Side-Chain Changes in a Minibinder for 5-Carboxymethyl-2-Hydroxymuconate Isomerase

The starting design was a helical minibinder of 65 residues with no well-defined placement on its target, 5-carboxymethyl-2-hydroxymuconate isomerase from Comamonadaceae. Nothing was measured in a laboratory, and all structures and outcomes were computed.

Target sequence: MPHITIDYTANLADEVAASQLVETLHQAAIGTGIFPLWGIRTLAQPVRDYRVAGGQADNGFIKVVVRIAPGRDLATRKRVTQTLFDAAVARLAPLYERRPLGFQLELTEFDAELCLQKIHLDPPKEVPAP

Starting design: RTAKEAVREAVQHPELYEALAQDWLNASVGEVVEFMRAVYEVYEELSPEEREKYLDFINYMDKVV

The first variant carried M36→N in the binder's third helix, where methionine had no contacts that could be reliably assigned. If this mutation were made, binding would probably be greatly improved. The binder now took a defined position, with N36 hydrogen bonding to the backbone of target F35 and L37 and resting against P36 and L37. A short amide can pair with exposed backbone as methionine cannot, which likely anchored the complex. This became the best design so far.

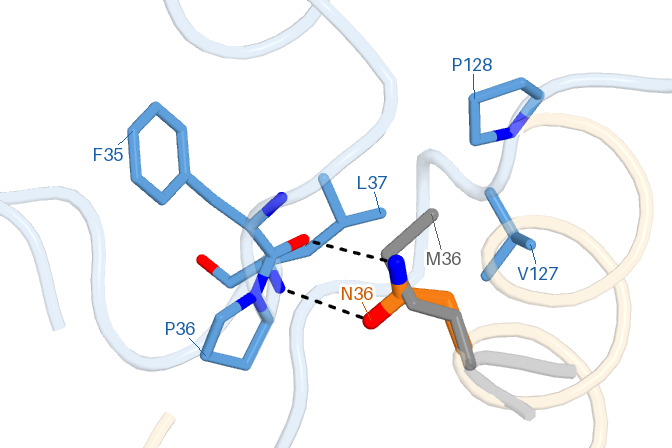
M36→N beside target F35, P36 and L37, with the old side chain gray, the new one orange and target residues blue. The close-ups each come from a single predicted structure, whose polar contacts are dashed; only those that persist from model to model count as bonds in the text.

Y54→F removed the hydroxyl from a fourth-helix tyrosine that lay against target P123. The binding outlook was likely neutral. Phenylalanine kept the proline contact, suggesting that the ring was sufficient, and the mutation was not retained.

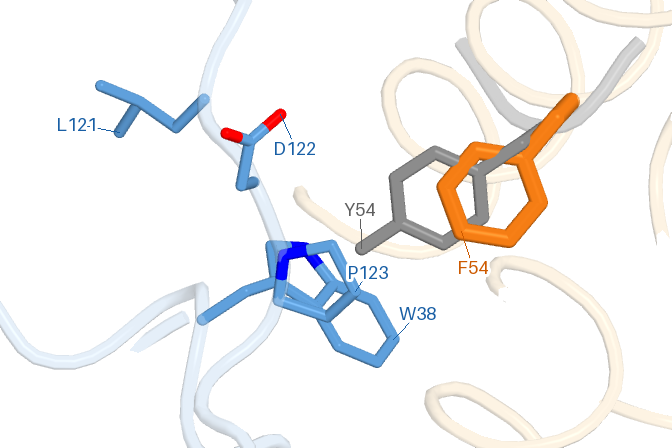
Y54→F near target L121, D122 and P123.

R37→Q replaced a third-helix arginine that only grazed target V127. The computed binding call was no change. Glutamine sat more closely against V127, but exchanging one polar side chain for another apparently offered little to this nonpolar residue. Arginine stayed.

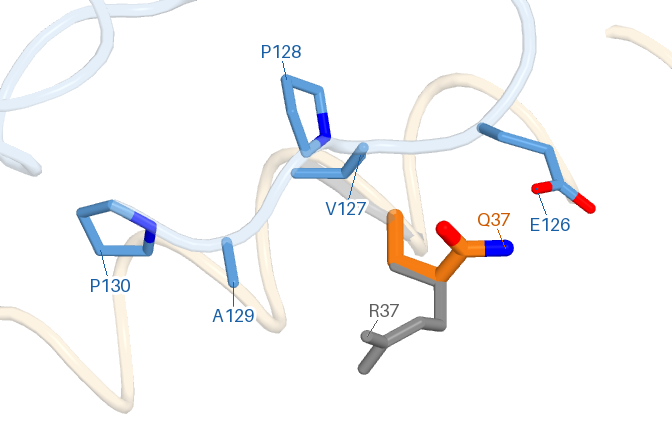
R37→Q alongside target residues E126 to P130.

W24→V/L25→D altered the binder's second helix. W24 had hydrogen bonded to the backbone of target I34 and lain against P36 and W38, while L25 had contacted target R72. Predicted engagement of the target waned sharply, and the variant could no longer be placed with confidence. Valine lacks tryptophan's broad surface and hydrogen bond donor, and any attraction between aspartate and R72 evidently did not rescue the pair. Neither mutation was kept, and their separate effects remained unknown.

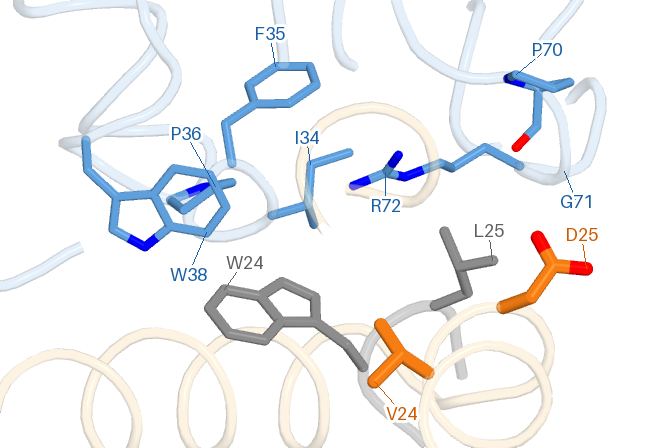
W24→V/L25→D near target I34, P36, W38 and R72.

The next variant was Y40→M/D62→N. Binder Y40 had rested on target P123 and K125. D62, in the fourth helix, had formed a salt bridge with target R41, made a backbone hydrogen bond with M1, and contacted M1, Q117 and I119. On the modelled evidence, this pair was a large loss for binding. M40 touched target K125 and V127, while N62 hydrogen bonded to R41 and Q117 but lost the salt bridge and the backbone bond to M1. The missing charge was a plausible cause, although the change at position 40 could have contributed. Both were discarded.

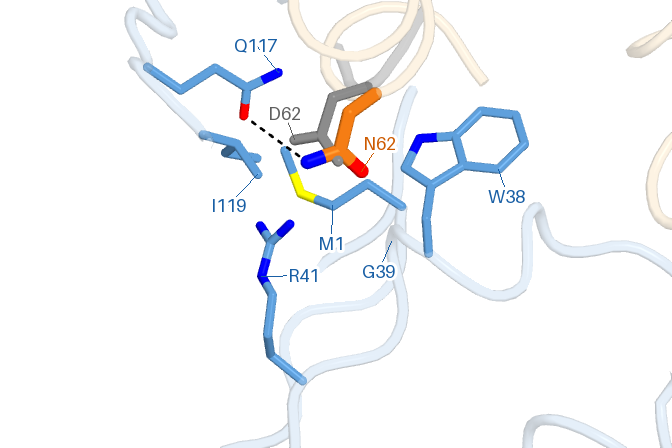
D62→N among target M1, R41, Q117 and I119.

V29→A/V32→Y changed two third-helix valines. V29 had lightly brushed target T32, G33 and R79, and V32 had sat against target G33 and I34. If these mutations were made, binding would probably be compromised. A29 only skimmed G33, whereas Y32 kept valine's contacts and added hydrogen bonds to target R72 and the I34 backbone. Extra bonds thus did not ensure a better prediction, and the contacts did not reveal which mutation was responsible. Both valines stayed.

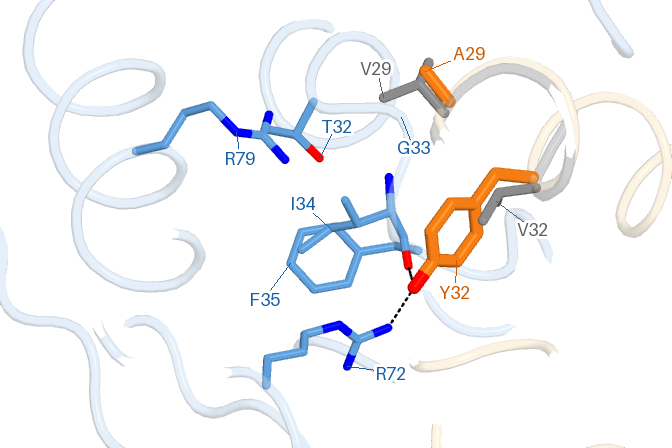
V29→A/V32→Y near target T32, G33, I34, R72 and R79.

V32→F changed only the valine that lay on target G33 and I34. The binding outlook was likely negative. The ring reached further, to target F35 and P36, but binder W24 lost its hydrogen bond to the I34 backbone. A bulky residue here may have crowded a useful neighbor, and the variant was set aside.

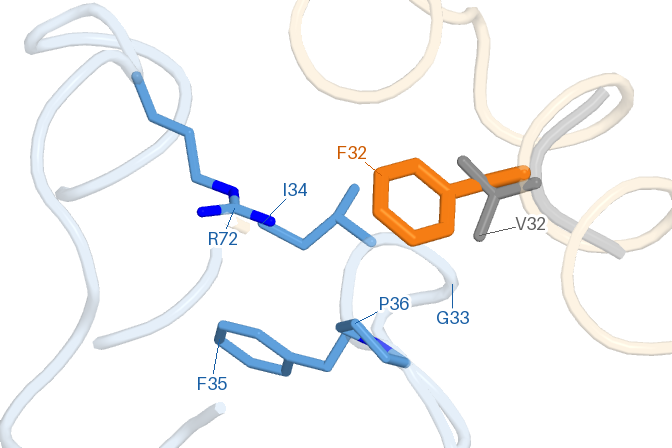
V32→F beside target G33, I34, F35 and P36.

N36→Q lengthened by one methylene the binder amide that bonded to the backbone of target F35 and L37. The computed binding call was a large loss. Glutamine kept those bonds but traded its packing on target L37 for V127. Elsewhere, binder W24 and Y43 lost their hydrogen bonds to target I34 and D122, and V32 left target G33. The longer side chain probably reached the same backbone only by shifting the binder, so asparagine was retained.

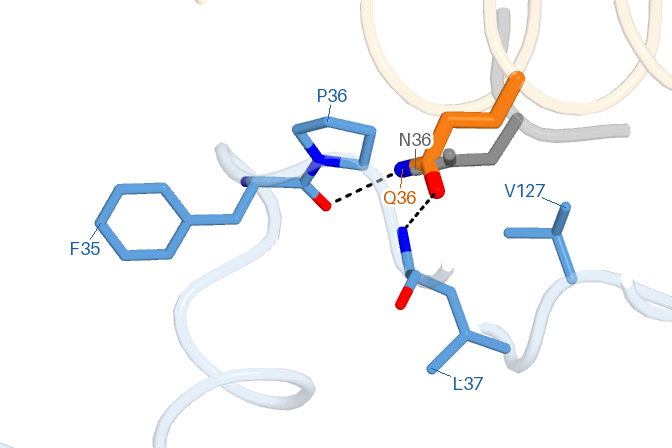
N36→Q with target F35, P36, L37 and V127.

D62→K reversed the charge of the binder residue that paired with target R41 and touched M1, Q117 and I119. Predicted engagement of the target fell steeply, and no reliable binding position remained. Lysine would put a positive charge beside the arginine, so repulsion was a likely cause. Together with the earlier asparagine variant, this pointed to a preference for an acidic residue, and D62 stayed.

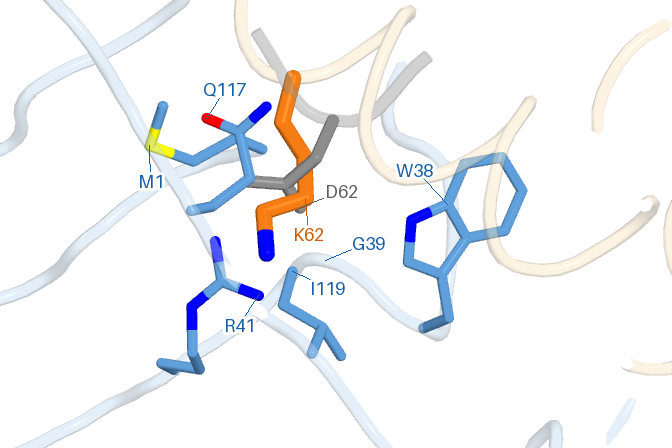
D62→K laid onto the earlier design's pose, near target M1, R41, Q117 and I119.

V32→G removed the binder side chain resting on target G33 and I34. As modelled, this was a loss for binding. Glycine hardly reached G33 and no longer touched I34, and it also tends to destabilize helices. Since both larger and smaller residues had fared worse, the site seemed to suit a compact nonpolar side chain, and valine was kept.

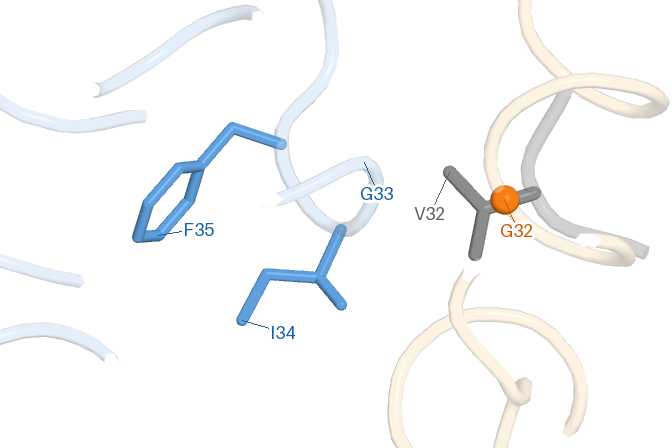
V32→G next to target G33, I34 and F35.

F57→A/N59→S shortened two fourth-helix residues. F57 had just brushed target W38. N59 had bonded through its backbone to target Q117, contacted K118 and I119, and hydrogen bonded to the I119 backbone. If this pair were introduced, binding would probably be weakened. A57 made no lasting contact, and S59 bonded to Q117 but lost K118 and I119. Binder I58 and M61 also lost their contacts with target I119 and W38, respectively. Either truncation might have loosened this helix's hold, and neither was retained.

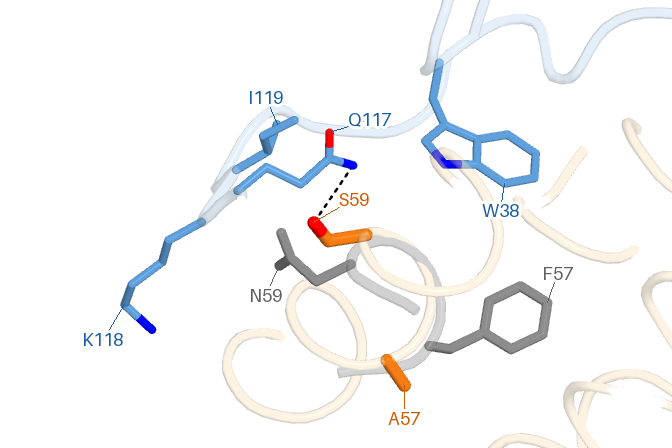
F57→A/N59→S near target W38, Q117, K118 and I119.

N59→L replaced only the binder asparagine that lay along target Q117 to I119. The binding outlook was likely to be strongly negative. Leucine contacted Q117 and I119 and kept the backbone bond to Q117, but could not hydrogen bond to the I119 backbone. Binder I58 and D62 lost touch with I119 too, and new bonds from D62 and K63 did not compensate. Both substitutions at position 59 had lost the bond to I119, suggesting that it helped align the helix. N59 stayed.

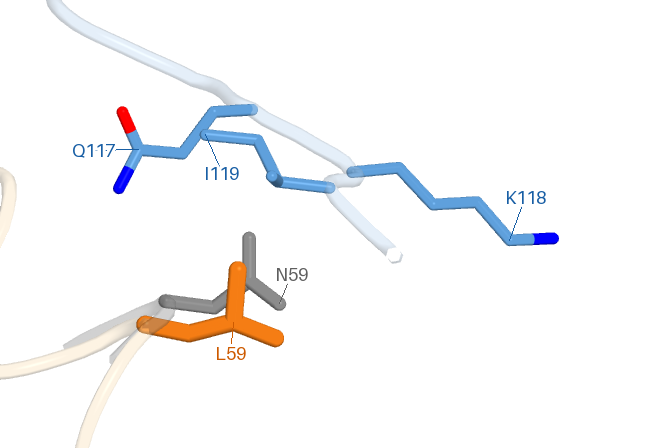
N59→L against target Q117, K118 and I119.

L55→Y changed a fourth-helix leucine that rested on target H120. The computed binding call was a gain. Tyrosine kept that contact and hydrogen bonded to target H120 and D122, while binder Y43 gained packing on D122. The aromatic ring, the hydroxyl or both could have been responsible. This variant became the best design so far.

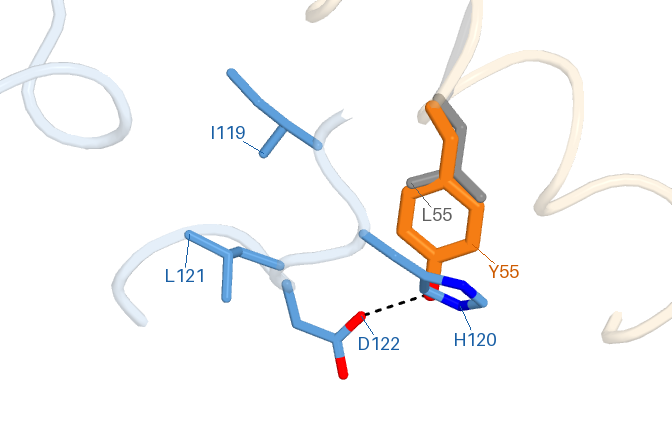
L55→Y beside target H120 and D122.

V33→A/R37→F was made on that design, at two third-helix positions that each only grazed target V127. Predicted engagement of the target intensified. F37 lay along target V127, P128, A129 and P130, and A33 lightly touched P130. Binder E34 gained contact with P130, while Y40 moved from target residues P123 to K125 onto V127. A ring probably suited this nonpolar tail better than arginine or glutamine had, although the smaller residue at position 33 may also have helped. Both mutations were carried forward in the best design so far.

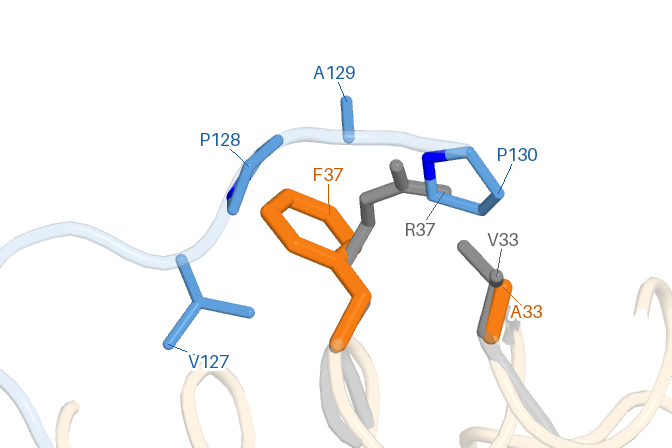
V33→A/R37→F along target V127, P128, A129 and P130.

Y55→F removed the hydroxyl from the binder tyrosine that lay on target H120 and bonded to D122. By the prediction, this was a non-event for binding. Phenylalanine kept the H120 contact without the hydrogen bond, which suggested that the earlier gain over leucine had come mainly from the ring. Tyrosine was left in place.

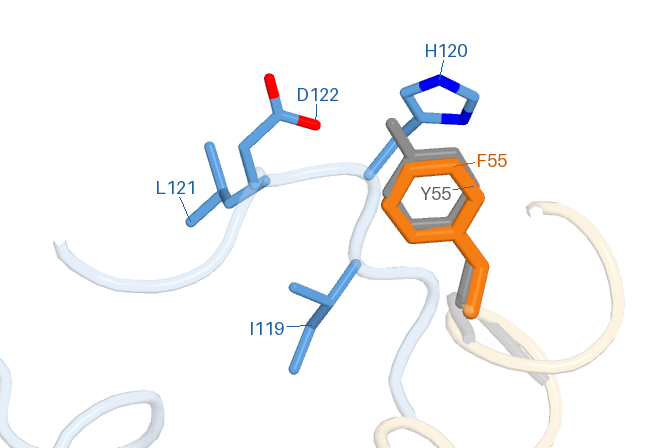
Y55→F near target H120 and D122.

Y43→K replaced a third-helix tyrosine that hydrogen bonded to target D122 and rested on D122 and P123. If this mutation were made, binding would probably be impaired. Lysine kept only the P123 contact and formed no salt bridge with D122, and binder Y55 also lost its bond to that aspartate. A flexible positive side chain seemed a poor substitute for a ring that positioned a hydroxyl, so Y43 stayed.

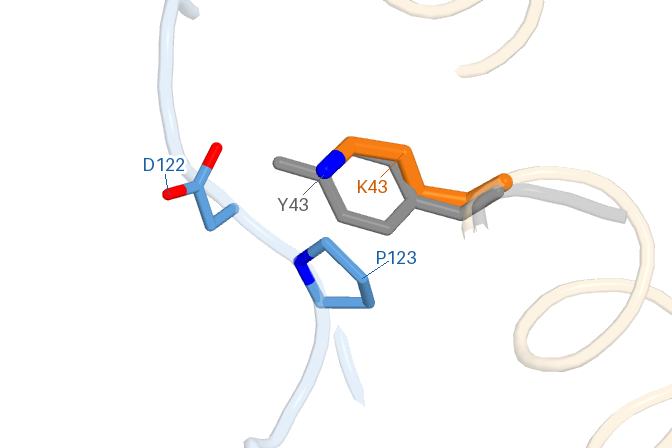
Y43→K next to target D122 and P123.

V39→P changed a valine within the binder's third helix that lay against target W38. The computed binding call was a large loss. Proline left W38 and only skimmed target P123, while binder F37 lost target A129 and P130 and E34 lost P130. Proline lacks the backbone NH that a helix needs, so it probably distorted this one. The mutation was not kept.

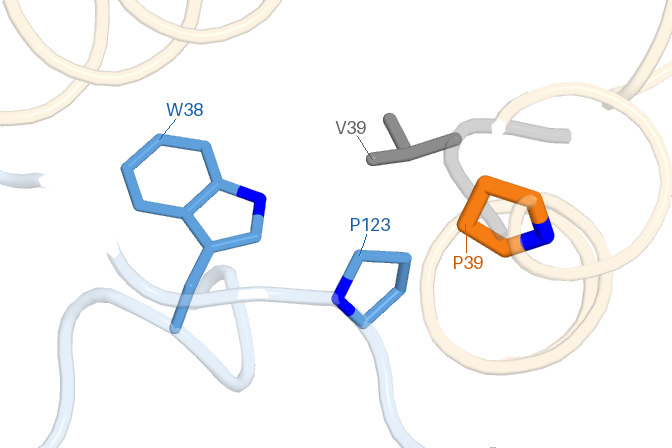
V39→P with target W38 and P123.

The best design overall carried V33→A/M36→N/R37→F/L55→Y. It had a confidently modelled interface and was predicted to bind far better than the starting design.

Final design: RTAKEAVREAVQHPELYEALAQDWLNASVGEVAEFNFAVYEVYEELSPEEREKYYDFINYMDKVV

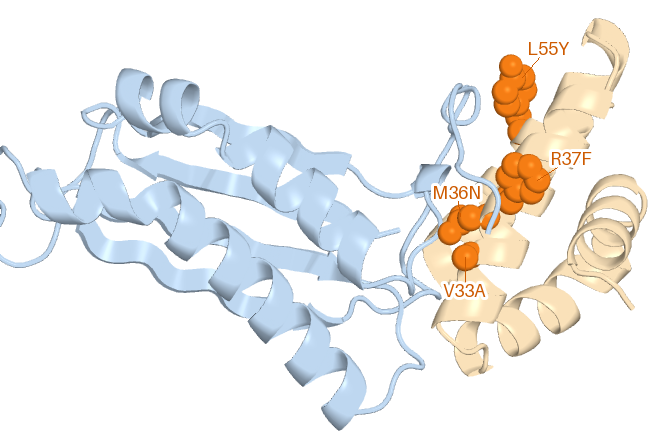
The whole final complex, with the target pale blue, the binder pale orange and the side chains that differ from the start shown as orange spheres.

Taken together, the predictions favored precisely placed polar anchors on the binder: asparagine at 36 for the backbone of target F35 and L37, asparagine at 59 for the backbone of target I119, and aspartate at 62 for target R41. Around these, they favored valine at 32 against target G33 and I34, valine at 39 against target W38, and retention of the binder's W24 and L25 pair.

Aromatic side chains suited the target's C-terminal stretch. The predictions favored tyrosine at binder position 43 for target D122 and P123, either tyrosine or phenylalanine at 54 and 55 for target P123 and H120, and phenylalanine at 37, with alanine at 33, for target V127 to P130. They argued against a longer side chain at 36, leucine at 59, lysine at 43 or 62, a bulky ring or glycine at 32, and proline within the third helix at 39.